# A nanobody against a Myxococcia helix-hairpin-helix protein

The target was a helix-hairpin-helix DNA-binding motif class 1 domain-containing protein from Myxococcia, possibly a single domain of it.

Target sequence: MQTSYTQITRQFFFIALFLLGMTAPAMAKKSAIKGVININTATPEQLTLLPRVGKKIAARIIKYRVKFKKFKSTTELMKVRGIGKKTFAKMKKNLTTQQPTKFTLAN

Starting nanobody (VHH): QVQLQESGGGLVQPGGSLRLSCAASGSIFSKLDIGWYRQAPGKQRELVAAILSDGETNYADSVKGRFTISRDNAKNTVYLQMNSLKPEDTAVYYCTALSLRLFAEYWGQGTQVTVSS

Computed backbone of the complex, before any changes:
Amino acid sequence: MQTSYTQITRQFFFIALFLLGMTAPAMAKKSAIKGVININTATPEQLTLLPRVGKKIAARIIKYRVKFKKFKSTTELMKVRGIGKKTFAKMKKNLTTQQPTKFTLAN
Amino acid sequence: QVQLQESGGGLVQPGGSLRLSCAASGSIFSKLDIGWYRQAPGKQRELVAAILSDGETNYADSVKGRFTISRDNAKNTVYLQMNSLKPEDTAVYYCTALSLRLFAEYWGQGTQVTVSS
Repeated sequence: MQTSYTQITRQFFFIALFLLGMTAPAMAKKSAIKGVININTATPEQLTLLPRVGKKIAARIIKYRVKFKKFKSTTELMKVRGIGKKTFAKMKKNLTTQQPTKFTLAN
Repeated sequence: QVQLQESGGGLVQPGGSLRLSCAASGSIFSKLDIGWYRQAPGKQRELVAAILSDGETNYADSVKGRFTISRDNAKNTVYLQMNSLKPEDTAVYYCTALSLRLFAEYWGQGTQVTVSS
């Protein structure tokens, strides 16, 4: 619930990118979770574990559930700008609207 | 960075009323979407009510008709008027702010609401 760890990780992330000289955006795929994320209750941090979901798309997901109360089904995630059919297909098995968030990071 | 401070929680009998307040600082308040979430023991948190920067409001079905959210942009404050309270409304209530400019969601510390017979 508190955001103190997020501030620390953001600082280290910028330093690491600068030192390594990386040029490829979105190099790491975030498809490595086992389980489900409830898109109506998930934190922004949990949402960014979904494939191709960064800070911008996570904020839009939260905006959708604030504006429309909740997602009535996982397919409504495609109404969020930046999540099309192709992107949704990559995350569909990790989504729920009816069960608590429960996942582990895959090795 | 946005800071949120809740107030107005407490103990009330069933059928009673409470008014929660959420004071915001640290960003352009009129551009924030503000929400109230609650979390009861052993349950996942749920969105209770929201008031968007354009004034549009939304309510969970369980509180519709009993709770009213409003905002006062001059005072950087959002209110949740809670009427006809039930024991099922017992929870910690959190004020939240969503900034699409900063791509971030901010949370207050929470205020306890207890409805007991």

The starting site centred on a lysine-rich helical stretch of the target, K55 to K67, with A59 and I62 offering nonpolar surface. The nanobody's CDR3 lay against this stretch, while its D33, E56 and D61 formed salt bridges with target K63, K67 and K69, respectively. Numbering is sequential along each chain and follows no antibody scheme. All structures and binding changes here were computed, not observed.

Each round modified the parent sequence, meaning the best design up to that point.

## Round 1: L to W at position 100

When L to W at position 100 was introduced, the predicted complex was far weaker. The CDR3 leucine had rested against target A59 and K63, whereas the variant had no reliable pose. The indole may have been too bulky to lie against the helix.

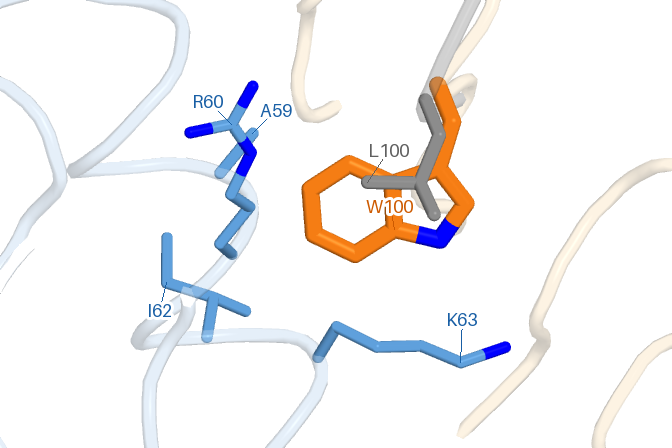
L to W at position 100, overlaid on the parent pose near target A59 and K63, with the old side chain gray, the new one orange and target residues blue. In every panel, a dashed line is a polar contact in that particular model; the description keeps to bonds found in a majority of the models.

## Round 2: L to R at position 98, L to F at position 100

The predicted effect of L to R at position 98 with L to F at position 100 was strongly negative. The model could not place this variant confidently. Binder L98 had covered target A59, I62 and K63, plausibly a poor setting for a positive charge, though the phenylalanine could also have contributed.

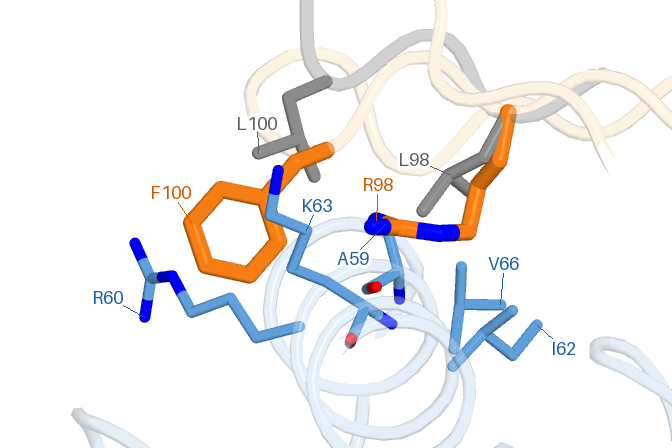
Binder R98 and F100 overlaid on the parent pose near target A59, I62 and K63.

## Round 3: N to H at position 58

In the model, N to H at position 58 appeared to compromise binding severely. The CDR2 asparagine had hydrogen-bonded to the backbone of target V66 and K67. Histidine kept the K67 bond and packed against that residue, but lost the V66 bond. Binder D33 and Q44 also lost packing, suggesting that the ring disturbed the wider fit.

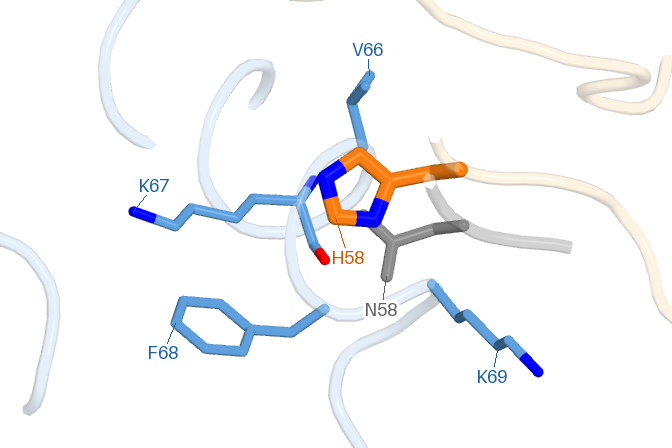
N to H at position 58, beside target V66, K67 and K69.

## Round 4: E to R at position 105

For E to R at position 105, the computed binding verdict was highly unfavorable. The CDR3 glutamate had lain against target I62, and arginine left no dependable pose. Reversing the charge probably suited this basic surface poorly.

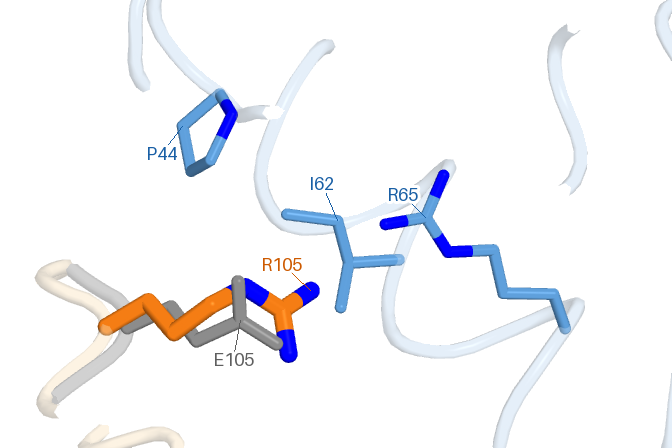
Binder R105 overlaid on the parent pose near target P44, I62 and R65.

## Round 5: D to S at position 33, L to F at position 98

Under D to S at position 33 and L to F at position 98, predicted affinity moved sharply downward. Serine could not replace the CDR1 salt bridge to target K63, and phenylalanine added bulk over target I62. With no trustworthy pose, their effects could not be separated.

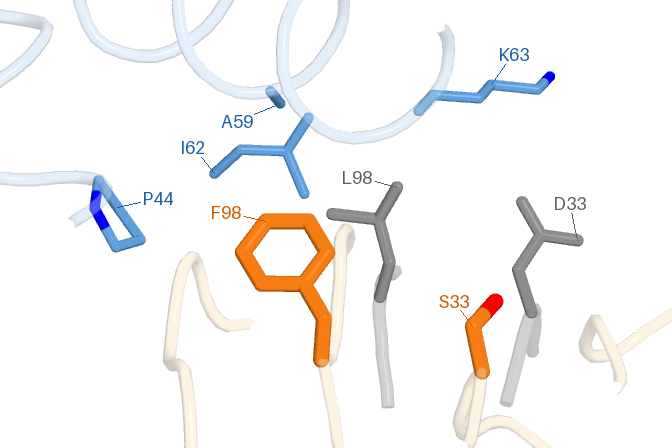
Binder S33 and F98 with target A59, I62 and K63.

## Round 6: L to E at position 98, L to Q at position 100

With L to E at position 98 and L to Q at position 100, predicted engagement of the target waned greatly. No convincing pose emerged. Both leucines had covered target A59 and the stem of K63, so the cost may have come from losing nonpolar packing.

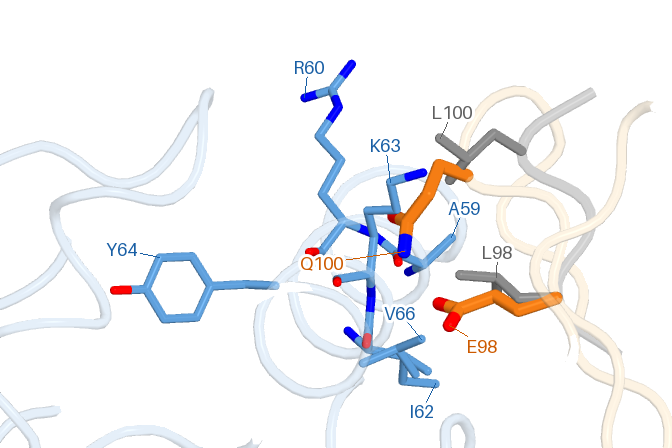
Binder E98 and Q100 overlaid on the parent pose near target A59, I62 and K63.

## Round 7: L to I at position 100, F to L at position 103

When L to I at position 100 and F to L at position 103 were introduced, the modelled complex was weaker. Binder I100 only grazed target A59 and K63. Binder L103 kept the phenylalanine's contacts with target K55 and K56 but missed A59, as did binder L98. Hydrophobicity alone seemed insufficient without the shape to cover that alanine.

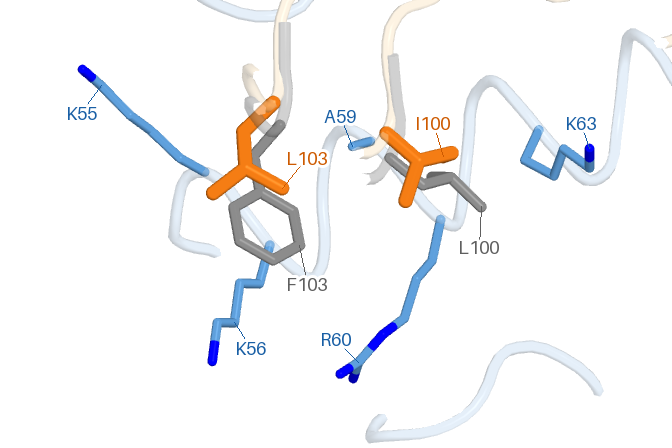
Binder I100 and L103 with target K55, K56, A59 and K63.

## Round 8: D to T at position 33, L to R at position 98

The computed effect of D to T at position 33 with L to R at position 98 was strongly negative. The pose was unresolved. The pair removed the salt bridge to target K63 and put a positive charge where leucine had packed beside it, either of which could have hurt.

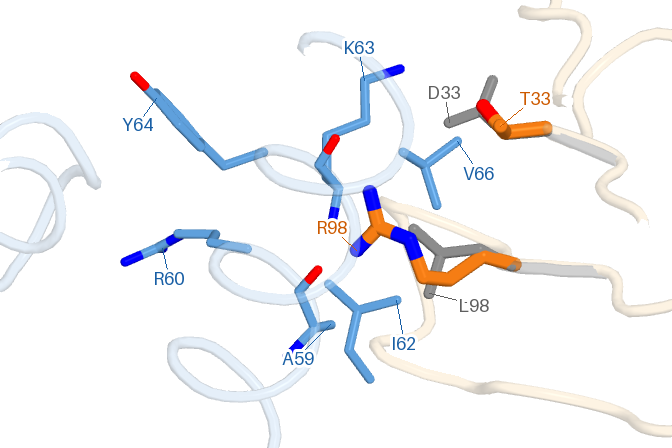
Binder T33 and R98 overlaid on the parent pose near target I62 and K63.

## Round 9: L to D at position 52

By prediction, L to D at position 52 appeared to compromise binding heavily. The CDR2 leucine had packed against target K67, while aspartate merely brushed K63. Binder E56 also lost its salt bridge to K67. Nonpolar contact with the lysine's stem apparently mattered more here than another acid.

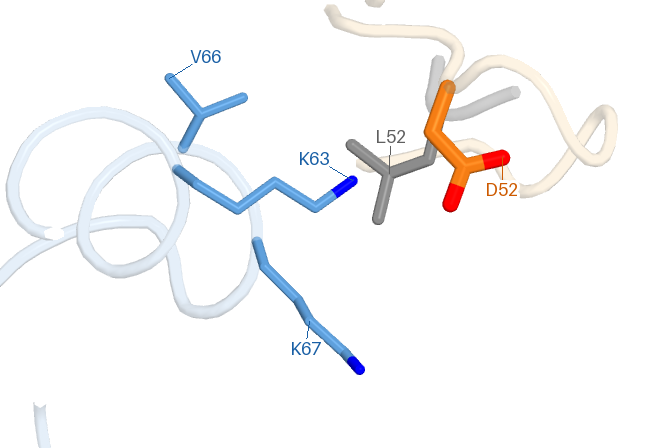
L to D at position 52, near target K63, V66 and K67.

## Round 10: D to W at position 33, L to I at position 100

For D to W at position 33 with L to I at position 100, the predicted verdict was very unfavorable. The model found no credible pose. Tryptophan gave up the salt bridge to target K63 and may have crowded it, but isoleucine had also featured in round 7's setback.

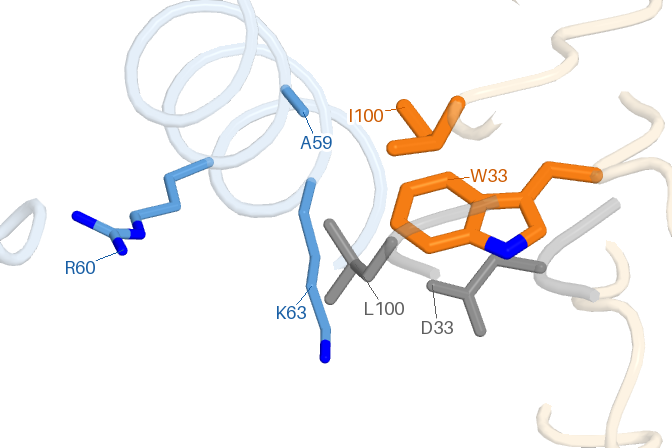
Binder W33 and I100 with target A59, R60 and K63.

## Round 11: L to F at position 98, F to L at position 103

Under L to F at position 98 and F to L at position 103, computed affinity moved downward. Binder F98 retained the leucine's partners, target A59, I62 and K63, while L103 again missed A59. Binder D33 and L100 lost packing on target K63, and E105 on I62, perhaps because the ring displaced its neighbours.

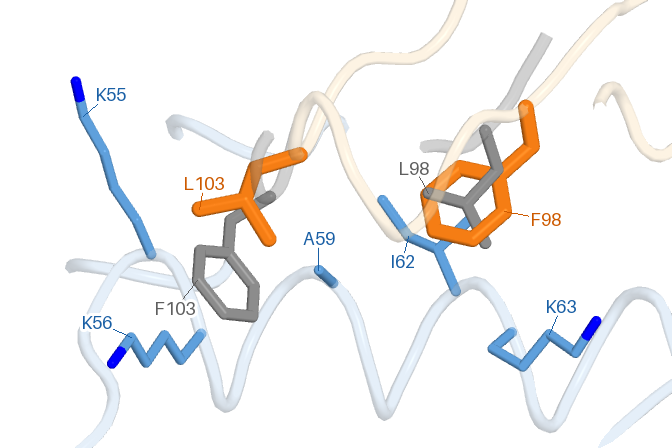
Binder F98 and L103 with target K55, K56, A59, I62 and K63.

## Round 12: L to P at position 52, L to Y at position 98

With L to P at position 52 and L to Y at position 98, modelled engagement waned steeply. Leucine contacts with target K67 and around I62 gave way to an uncertain pose. Proline may have strained CDR2, or tyrosine may have crowded the helix.

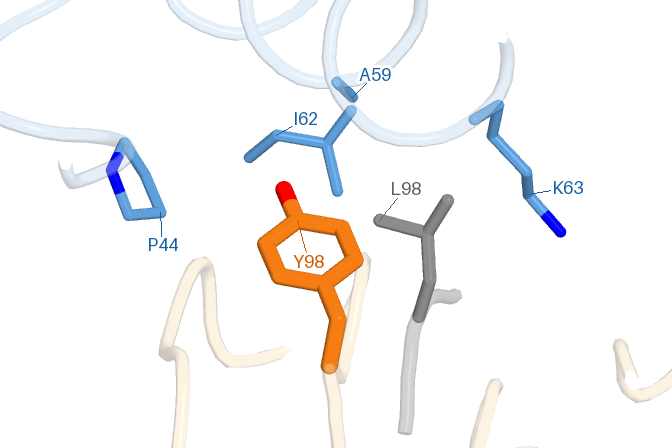
L to Y at position 98, near target A59, I62 and K63.

## Round 13: L to I at position 102, F to Y at position 103

When L to I at position 102 and F to Y at position 103 were introduced, the predicted complex was tighter. This variant became the parent sequence. CDR3 position 102 made no steady target contact before or after. Tyrosine preserved the ring's packing on target K55, K56 and A59, and framework L47 gained contact with target V66. These small differences did not clearly explain the gain, and neither replacement was tested alone.

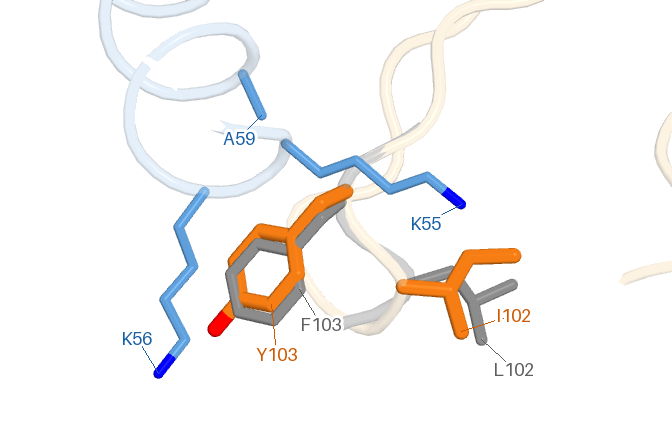
Binder I102 and Y103 with target K55, K56 and A59.

## Round 14: E to D at position 105

The predicted effect of E to D at position 105 was strongly negative. In the new parent sequence, the glutamate lay against target P44 and I62, but aspartate yielded no reliable pose. Since charge was conserved, reach probably mattered.

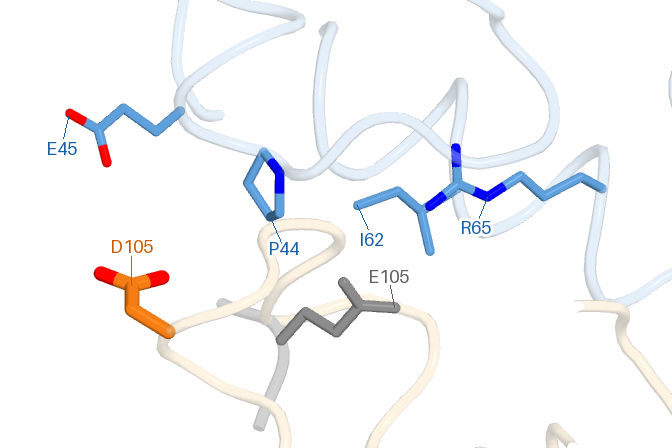
Binder D105 overlaid on the parent pose near target P44 and I62.

## Round 15: L to Q at position 100, E to M at position 105

In the model, L to Q at position 100 with E to M at position 105 appeared to compromise binding badly. Both kept their predecessors' packing, and glutamine added a hydrogen bond to the backbone of target A59. Binder E56, however, lost its salt bridge to target K67. The local contacts did not account for so large a drop.

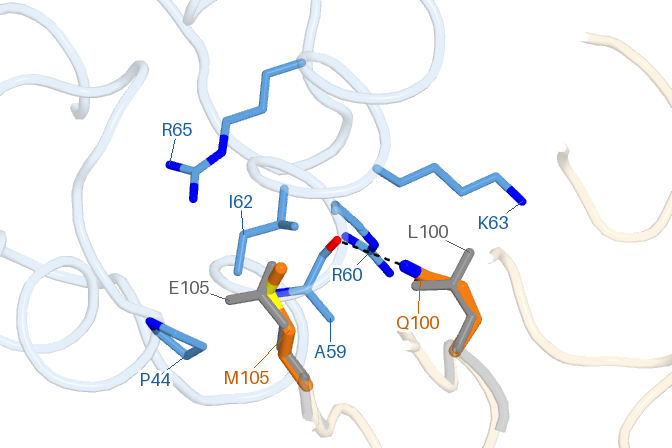
Binder Q100 and M105 with target P44, A59, I62 and K63.

## Round 16: L to W at position 52, Y to E at position 59

For L to W at position 52 with Y to E at position 59, the computed verdict was highly unfavorable. Binder L52 had rested on target K67, while CDR2 neighbour Y59 had scarcely reached K69. The variant could not be placed with confidence. Tryptophan's bulk was one possible cause, and loss of the tyrosine another.

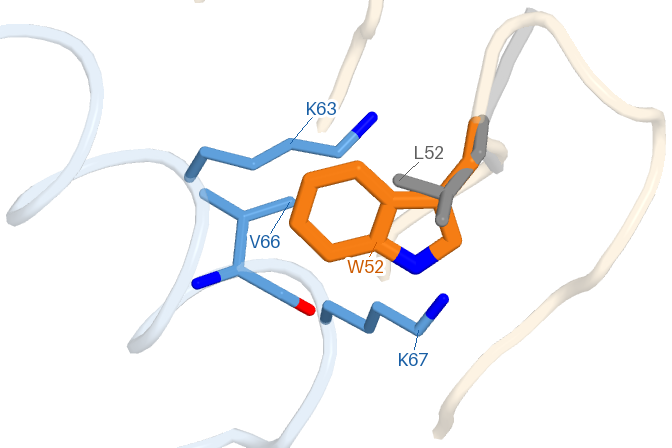
Binder W52 overlaid on the parent pose near target K63, V66 and K67.

## Round 17: I to M at position 34, N to D at position 58

Under I to M at position 34 and N to D at position 58, predicted affinity moved upward. Both were carried forward, and the pose shifted. Binder position 58 traded its hydrogen bonds to the target backbone for packing on V66 and a salt bridge with K70. Framework Y37 gained a hydrogen bond to the backbone of target A42 and packing on T43, while binder Q44 moved from target P100 to T101.

CDR1 position 34 had no steady target contact in either form. The new charge pair was an appealing explanation, but an indirect contribution from methionine could not be excluded.

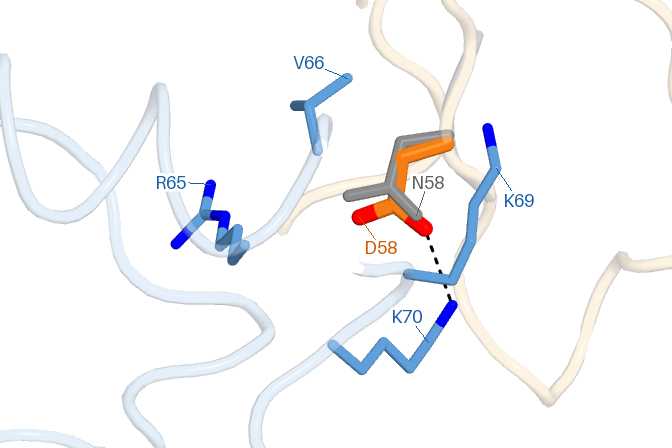
N to D at position 58 near target V66, K69 and K70, with the old binder overlaid on the new pose.

## Round 18: D to L at position 33

With D to L at position 33, predicted engagement of the target intensified. This variant became the parent sequence. In the shifted pose, aspartate had kept its salt bridge to target K63 but no longer packed against it. Leucine instead packed on target I62, while binder L98 gained contact with P44 and I62, and binder L100 with A59.

The replacement seemed to complete a hydrophobic cluster worth more than the salt bridge. Serine, threonine and tryptophan had been tried only in the earlier pose and alongside other replacements, so they were not direct comparisons.

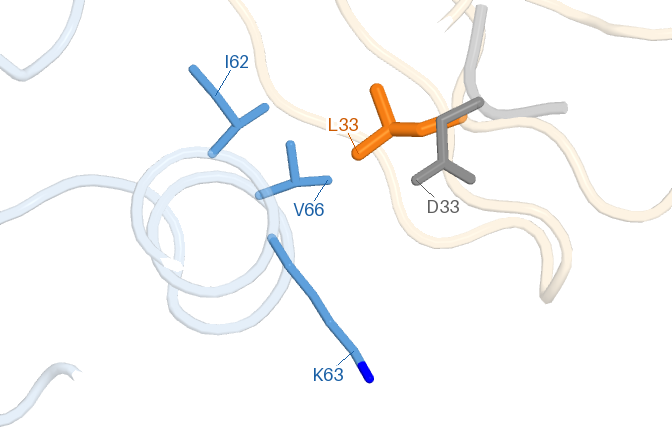
D to L at position 33, beside target I62, K63 and V66.

## Round 19: Y to R at position 59, L to N at position 98

When Y to R at position 59 and L to N at position 98 were introduced, the modelled complex was far weaker. Binder position 59 kept its backbone hydrogen bond to target K70. Binder N98, however, made only a glancing contact with target P44, where leucine had covered P44, A59 and I62. Binder Y37 and E105 also lost hydrogen bonds. A new salt bridge from binder D61 to target K70 did not compensate. Lost hydrophobic packing was the likelier cause, though it was not isolated.

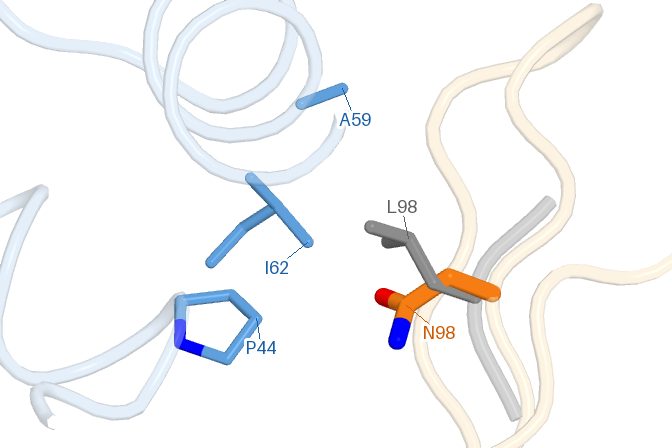
L to N at position 98, near target P44, A59 and I62.

## The final design

The best design came from round 18. It carried L33, M34, D58, I102 and Y103, and was predicted to bind far better than the start, with a confidently modelled interface.

Final nanobody: QVQLQESGGGLVQPGGSLRLSCAASGSIFSKLLMGWYRQAPGKQRELVAAILSDGETDYADSVKGRFTISRDNAKNTVYLQMNSLKPEDTAVYYCTALSLRIYAEYWGQGTQVTVSS

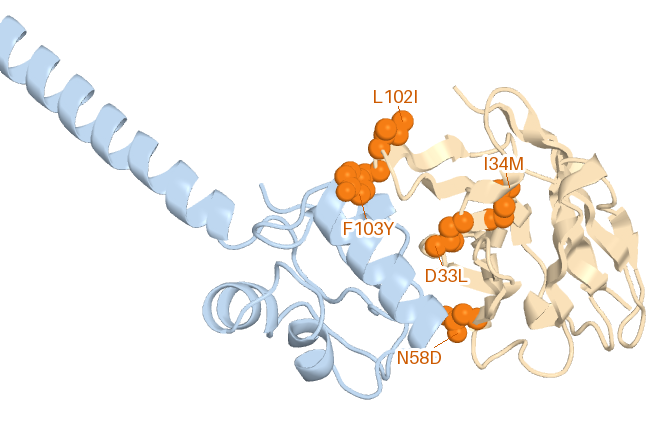
The final complex, with the target pale blue, the binder pale orange and side chains that differ from the start as orange spheres.

## What this target wants

The predictions favored medium-sized aliphatic side chains over target P44, A59, I62 and K63, supplied by binder L33, L98 and L100. They also favored an aromatic ring at binder position 103 against target K55, K56 and A59, and leucine at 52 against target V66 and K67.

Acids suited specific places in the final model. Binder E56 paired with target K69 and D58 with K70, while E105 reached target P44 and the backbone of E45. The framework also carried part of the interface, with binder Y37, R45, L47 and W107 meeting target T41 to Q46, and binder Q44 meeting target T101 and F103.

The predictions argued against tryptophan at binder position 100, aspartate at 52, histidine at 58, and arginine or aspartate at 105. Every variant that replaced L98 or L100, or removed the ring at 103, also fared worse, although nearly all carried a second replacement. Despite the target's many lysines, the model favored close nonpolar packing at the centre, with acids reserved for the edges.